# A nanobody against a loop and helix of a Phenylobacterium copper-binding protein

This site on a copper-binding protein from an unclassified Phenylobacterium poses a problem of mixed chemistry. A loop offers leucine, glycine and glutamine, while a nearby helix begins with proline and alanines and then sets a glutamate beside an arginine. A binder has to cover small nonpolar surfaces while accommodating polar groups and both signs of charge.

The target sequence is: MTRLSIAGLTAALMLAAGGAQAHHGWASYSDRESQVSGVVEDASLGQPHGLIRVKTAQGVWNVMLAPPAAIERSGLTLAAIPKGTQVTARGHKRLDGTLEIKTERLVVAGKTFDLYPQRD

The starting nanobody (VHH) is: QVQLVESGGGMVQPGGSLRLSCAASGFTLSDHIISWVRRAPGKGPEWVSYIGRSASFKDYADSVKGRFTISRDNAKNTLYLQMNSLKPEDTALYYCARLRDDDEWTTYDIWGQGTQVTVSS

Structure prediction before any mutation:
Amino acid sequence: MTRLSIAGLTAALMLAAGGAQAHHGWASYSDRESQVSGVVEDASLGQPHGLIRVKTAQGVWNVMLAPPAAIERSGLTLAAIPKGTQVTARGHKRLDGTLEIKTERLVVAGKTFDLYPQRD
Amino acid sequence: QVQLVESGGGMVQPGGSLRLSCAASGFTLSDHIISWVRRAPGKGPEWVSYIGRSASFKDYADSVKGRFTISRDNAKNTLYLQMNSLKPEDTALYYCARLRDDDEWTTYDIWGQGTQVTVSS
């Protein structure tokens, strides 16, 4: 279903979000859930979505988070994830071999932050 | 109807400061995530900062972190951007924008008209 927003956005806003088709899907990511565990090197909860760089034995992973509205709803804040914090990202790894995971749930100090509650 | 109106722009020398205001009418700012977005000449929009429904939920683009501070006065229904240590690269038309409540996309449903900030000697 090509669910374009019915919000009545101007054509310019729809065109500016035209690249959103490349950002809509999970199509560049594996169908299987997996996880990445490591130590936070850097974190941003900015736009278009949050990002944590996580050091692991395989290298530094891009742990892709959700847009700000979903992050706020989950309760995750930057104060929970300073550099040096151990985290586990549960989500779907990128198919093209890039060290990147699109994260559904982030676990920090035993607490789970649910970024995409509608997904399994 | 619903409206965002920016003010406080102007000309300033490098190293100077400005405080931008964004006054909302027709809705309550603290019910939404509100962003500052800027557009430099010949460039697309660049996100600068946002403040959440909770005032403690906020972040900044790397290019302005440590120099800019976002804040909100709920009694005045007004958003602020304090800009310190301004650089020529900060020259842009600055907008405030209301984020749509969407878990999968970052889009804005209300924009102000913008206020011009020019940093030059």

Residues are numbered sequentially along each chain, rather than by an antibody convention. All structures and binding effects here are computed, and none is measured.

## CDR3 and CDR2 along the target loop

Following F57L+D102S+T106F, the target is predicted to be bound less well than by the starting design, which remains the running best. Originally, F57 in CDR2 lies against target P68, I71 and E72. In CDR3, D102 only grazes the target, while T106 rests on target Q47 and hydrogen-bonds to the backbone of target P48. The variant has no reliable placement, so we cannot say which mutation does the harm.

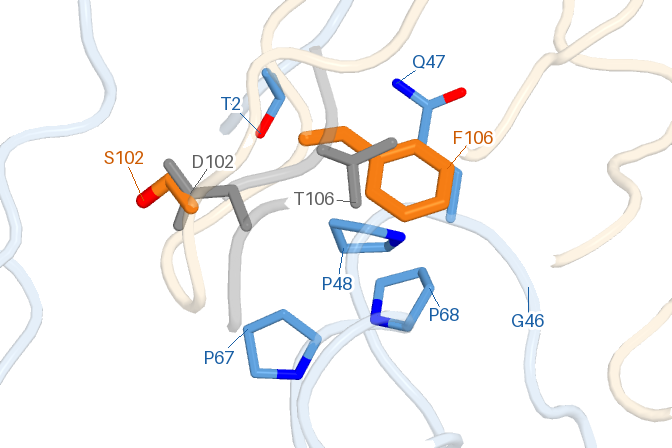
T106F and D102S near target Q47, P48, P67 and P68, with old side chains gray, new ones orange and target residues blue. Here and below, any dashes link polar atoms that lie close in one sampled model; the text follows the consensus of the predictions, so the two can differ.

Set T106E against the running best, and the predicted advantage goes to the running best. A longer, charged side chain replaces the threonine beside target Q47 and P48, and no dependable pose emerges. Glutamate apparently fits poorly here, at least with the rest of the binder as it stands.

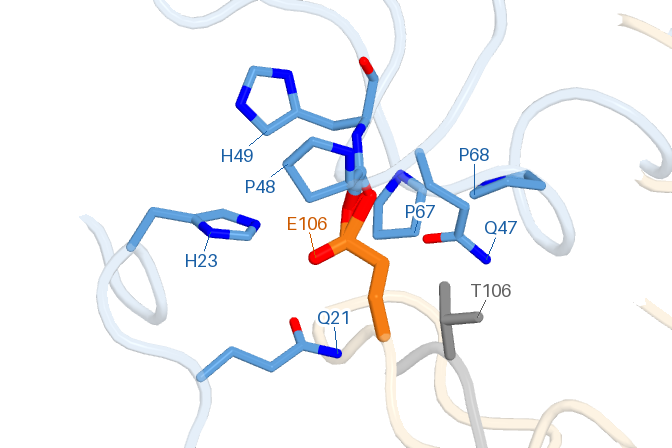
T106E beside target Q47, P48, H49 and P67.

With T106N, predicted affinity goes up, and this design becomes the running best. Asparagine keeps the bond to the target P48 backbone, hydrogen-bonds to target Q47 and lies against target P67. The pose shifts, and binder S35 loses its own bond to Q47. A short amide that can both donate and accept hydrogen bonds plausibly suits this polar stretch.

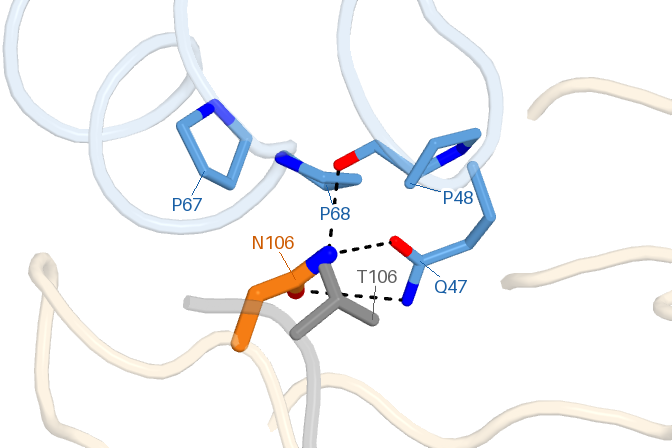
T106N among target Q47, P48, P67 and P68.

The CDR2 mutation D59N is computed to stabilize binding and is carried forward. Aspartate touches target L45 and bonds to its backbone, whereas asparagine keeps only the packing. As the pose adjusts, binder E104 and W105 gain contacts with target H24, while binder F57 leaves target P68 and binder D103 loses its salt bridge to target R73. These exchanges do not obviously explain the gain, but a neutral amide may cost less to shield from water beside a leucine.

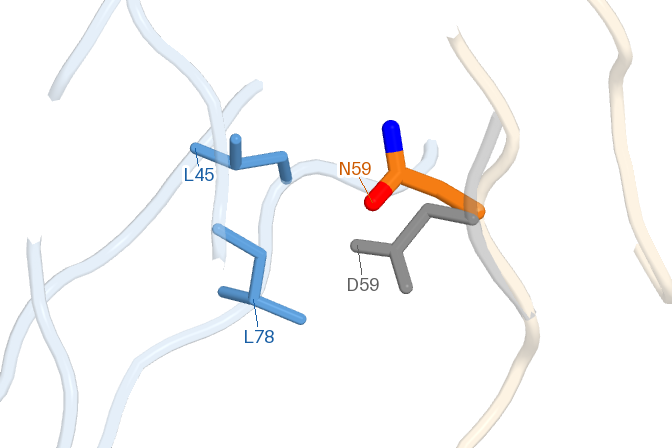
D59N near target L45 and L78, with the old binder laid onto the new pose.

## The aromatic residues and their neighbors

Against the running best, Y50I+R53K+T107F loses heavily on predicted affinity and cannot be placed with confidence. In CDR2, Y50 covers target L45, G46 and P68 and bonds to the L45 backbone, while R53 forms a salt bridge with target E72. T107 in CDR3 has no steady contact. Isoleucine gives up both ring and hydroxyl, whereas lysine keeps the charge, so Y50I is a natural suspect, though its effect is not isolated.

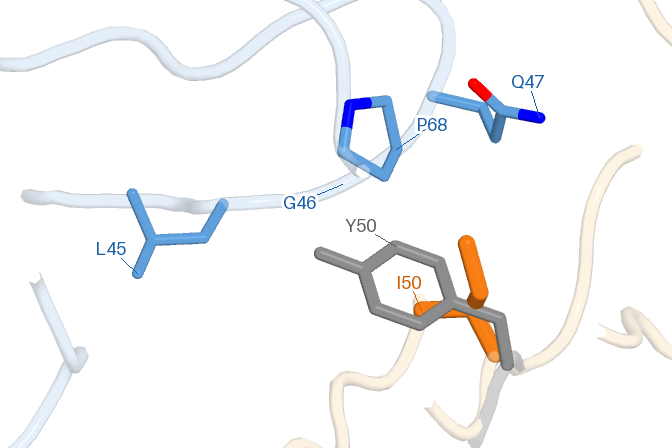
Y50I by target L45, G46, Q47 and P68, with the variant laid onto the earlier pose.

Built from the running best, A55D+W105G+N106D is modelled as neither stronger nor weaker, and is not kept. Position 55 in CDR2 makes no stable contact before or after. In CDR3, glycine gives up the tryptophan's packing on target A16 and H24, and aspartate merely leans on target P48 where asparagine made hydrogen bonds. The pose moves, so either those contacts matter little or the mutations offset one another.

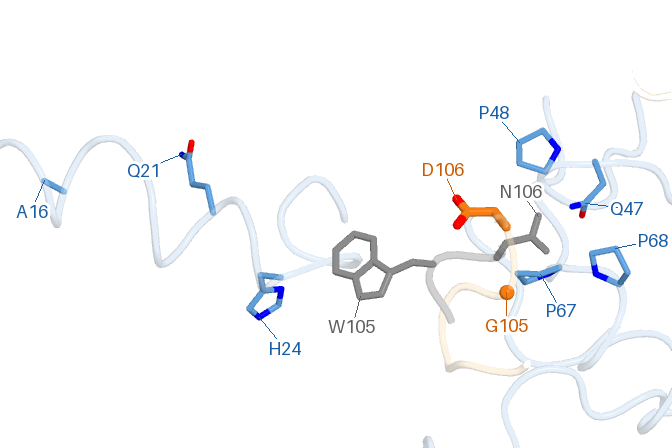
N106D and W105G with target A16, H24, Q47, P48 and P67.

After W105Y alone, the target is expected to be bound about as well as before, and the running best stands. Tyrosine trades target A16 and H24 for packing and a hydrogen bond at target Q21. In the shifted pose, binder D103 regains its salt bridge to target R73, while binder E104 loses target H24 and binder N106 loses target P67. The indole itself seems dispensable.

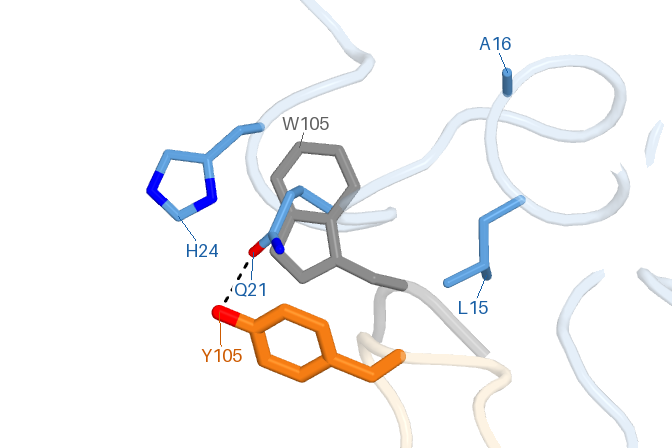
W105Y near target L15, A16, Q21 and H24.

Between G52S and the running best, the predicted advantage lies with the running best by a wide margin. This CDR2 glycine hardly brushes target E72, yet serine leaves no credible pose. The contacts alone do not explain that. There may be no room for a side chain, or the loop may need a backbone conformation that favors glycine.

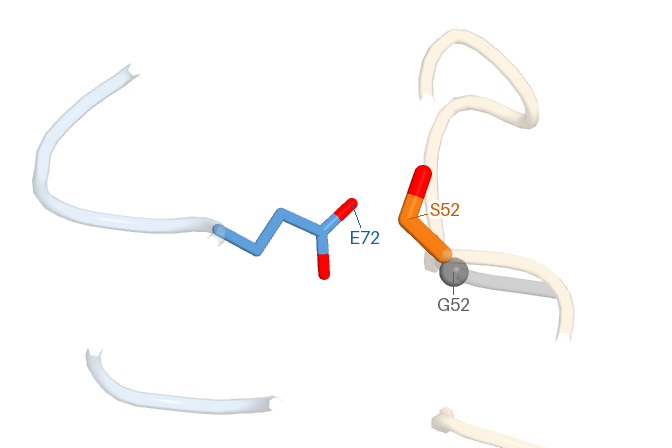
G52S beside target E72, with the variant laid onto the earlier pose.

With I33L+R53Y+Y108F, predicted affinity drops sharply, and the mutations are discarded. In the running best, I33 in CDR1 sits on target P68 and A69, binder R53 pairs with target E72, and Y108 in CDR3 hydrogen-bonds to target Q47. The variant changes a branched shape, removes a positive charge and deletes a hydroxyl all at once. Any of these could matter, and there is no trustworthy pose to consult.

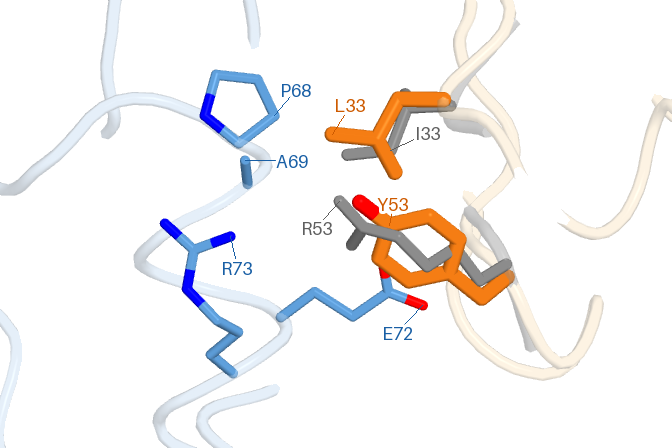
R53Y and I33L near target P68, A69, E72 and R73, with the variant laid onto the earlier pose.

Y50K is computed to be strongly destabilizing for binding and is also dropped. Again the complex has no well-defined arrangement. A flexible, charged lysine presumably cannot replace a flat ring that covers target L45, G46 and P68 while holding a hydroxyl to the backbone. This time the loss belongs to binder position 50 alone.

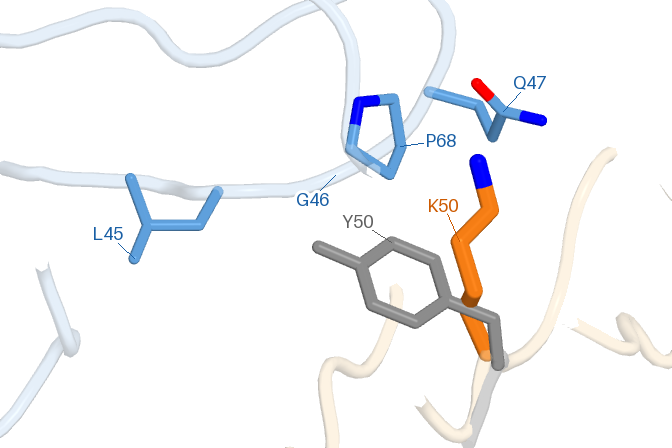
Y50K by target L45, G46, Q47 and P68, with the variant laid onto the earlier pose.

## CDR3 and CDR2 across loop and helix

Against the running best, S54N+W105G+N106E wins by a large margin on predicted affinity, and all three mutations are carried forward. Position 54 in CDR2 keeps its backbone hydrogen bond to target E72. In CDR3, the tryptophan's packing and the asparagine's hydrogen bonds give way to bonds from the backbones of G105 and E106 to target Q47, with E106 still touching target P67.

The pose shifts too. Binder L99 reaches target P68, and binder E104 leaves target H24 to lie on target P67 and bond, main chain to main chain, with target A69. Glycine may let CDR3 settle closer, but W105G also appeared in a design that only tied, so the credit goes to the combination. Since glutamate at 106 hurt in the starting design, its effect seems to depend on its surroundings.

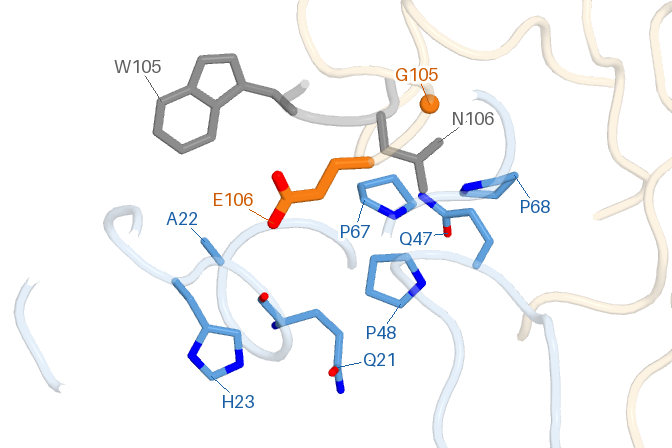
N106E and W105G among target Q47, P48, P67 and P68.

Made from this new running best, E104Q is predicted to be a far weaker binder and is not kept. The glutamate lies on target P67 and A70, makes the backbone bond to target A69 and forms a salt bridge with target R73. Glutamine ends up against target H24 instead, and binder G105 loses its bond to target Q47. The two side chains are nearly the same size, which suggests that the charge holds CDR3 at the helix.

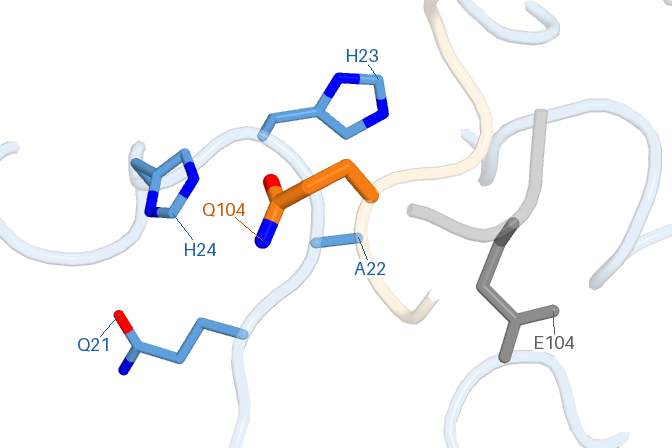
E104Q near target Q21, A22, H23 and H24, with the old binder laid onto the new pose.

Following Y50F+N59Q+E104A, binding is expected to be much poorer, so the running best is unchanged. Phenylalanine still covers target G46 and P68 but loses both packing and hydrogen bond at target L45. Glutamine touches target L45 and G46, while alanine scarcely reaches target P67 and cannot pair with target R73. Binder G105 and E106 also lose their backbone bonds to target Q47. The result fits a need for charge at 104, though the other mutations may contribute.

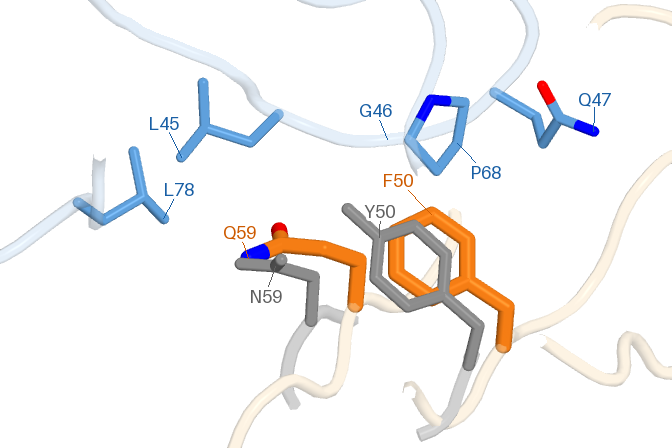
Y50F and N59Q with target L45, G46, Q47, P68 and L78.

Comparing the reversion N59D with the running best, the prediction strongly favors keeping asparagine. Aspartate recovers its hydrogen bond to the target L45 backbone, and contacts return elsewhere, including a salt bridge from binder D101 to target R73. However, binder L99 comes off target P68 and binder E104 off target P67. Asparagine now beats aspartate in two backgrounds, so the extra hydrogen bond is a poor guide to the outcome.

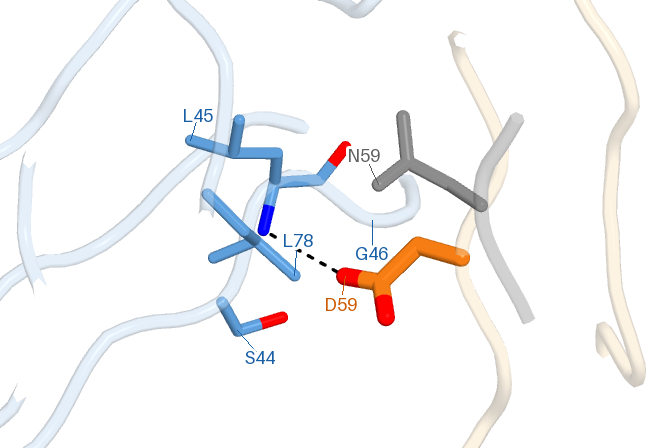
N59D beside target S44, L45, G46 and L78.

With the reversion E106T, predicted affinity falls, and glutamate stays. Locally, threonine looks adequate: it keeps the backbone bond to target Q47 and the contact with target P67, and adds target P48. But the pose shifts, and binder E104 loses its packing on target P67 and A70 and its bond to target A69. Position 106 probably matters partly through how it seats the rest of CDR3.

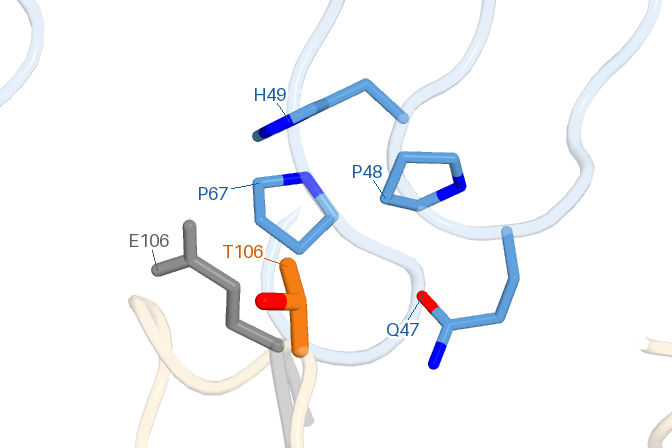
E106T near target Q47, P48, H49 and P67, with the old binder laid onto the new pose.

## The whole interface

The best design overall is S54N+D59N+W105G+T106E relative to the start. It is predicted to bind far better than the starting nanobody, with a confidently modelled interface.

Its sequence is: QVQLVESGGGMVQPGGSLRLSCAASGFTLSDHIISWVRRAPGKGPEWVSYIGRNASFKNYADSVKGRFTISRDNAKNTLYLQMNSLKPEDTALYYCARLRDDDEGETYDIWGQGTQVTVSS

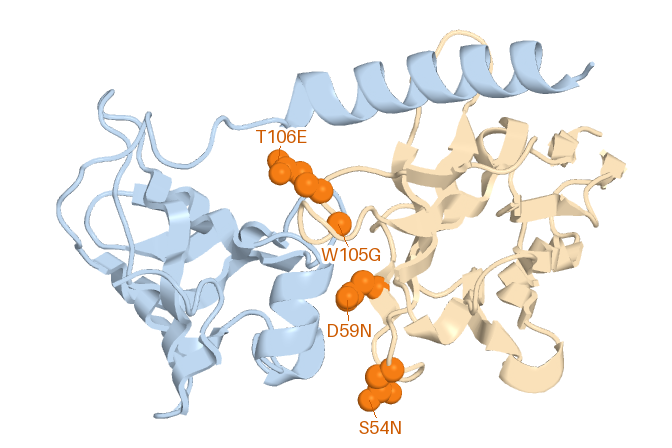
The final complex, with the target pale blue, the binder pale orange and side chains that differ from the start as orange spheres.

Along the target loop, the predictions favor tyrosine at binder position 50, spanning target L45, G46 and P68, with neutral asparagine at binder position 59. Target Q47 is met by binder W47, Y108 and the backbones of G105 and E106, the last two favored as part of a combination with N54.

At the helix, they favor glutamate at binder position 104, facing target R73. The model also pairs binder R53 with target E72 and lays nonpolar binder I33, F57 and L99 against the helix, although none of these is tested alone. The changes to avoid are lysine in place of the ring at 50, even a small serine in place of glycine at 52, aspartate at 59, loss of the charge at 104 and, in this final CDR3, a return to threonine at 106.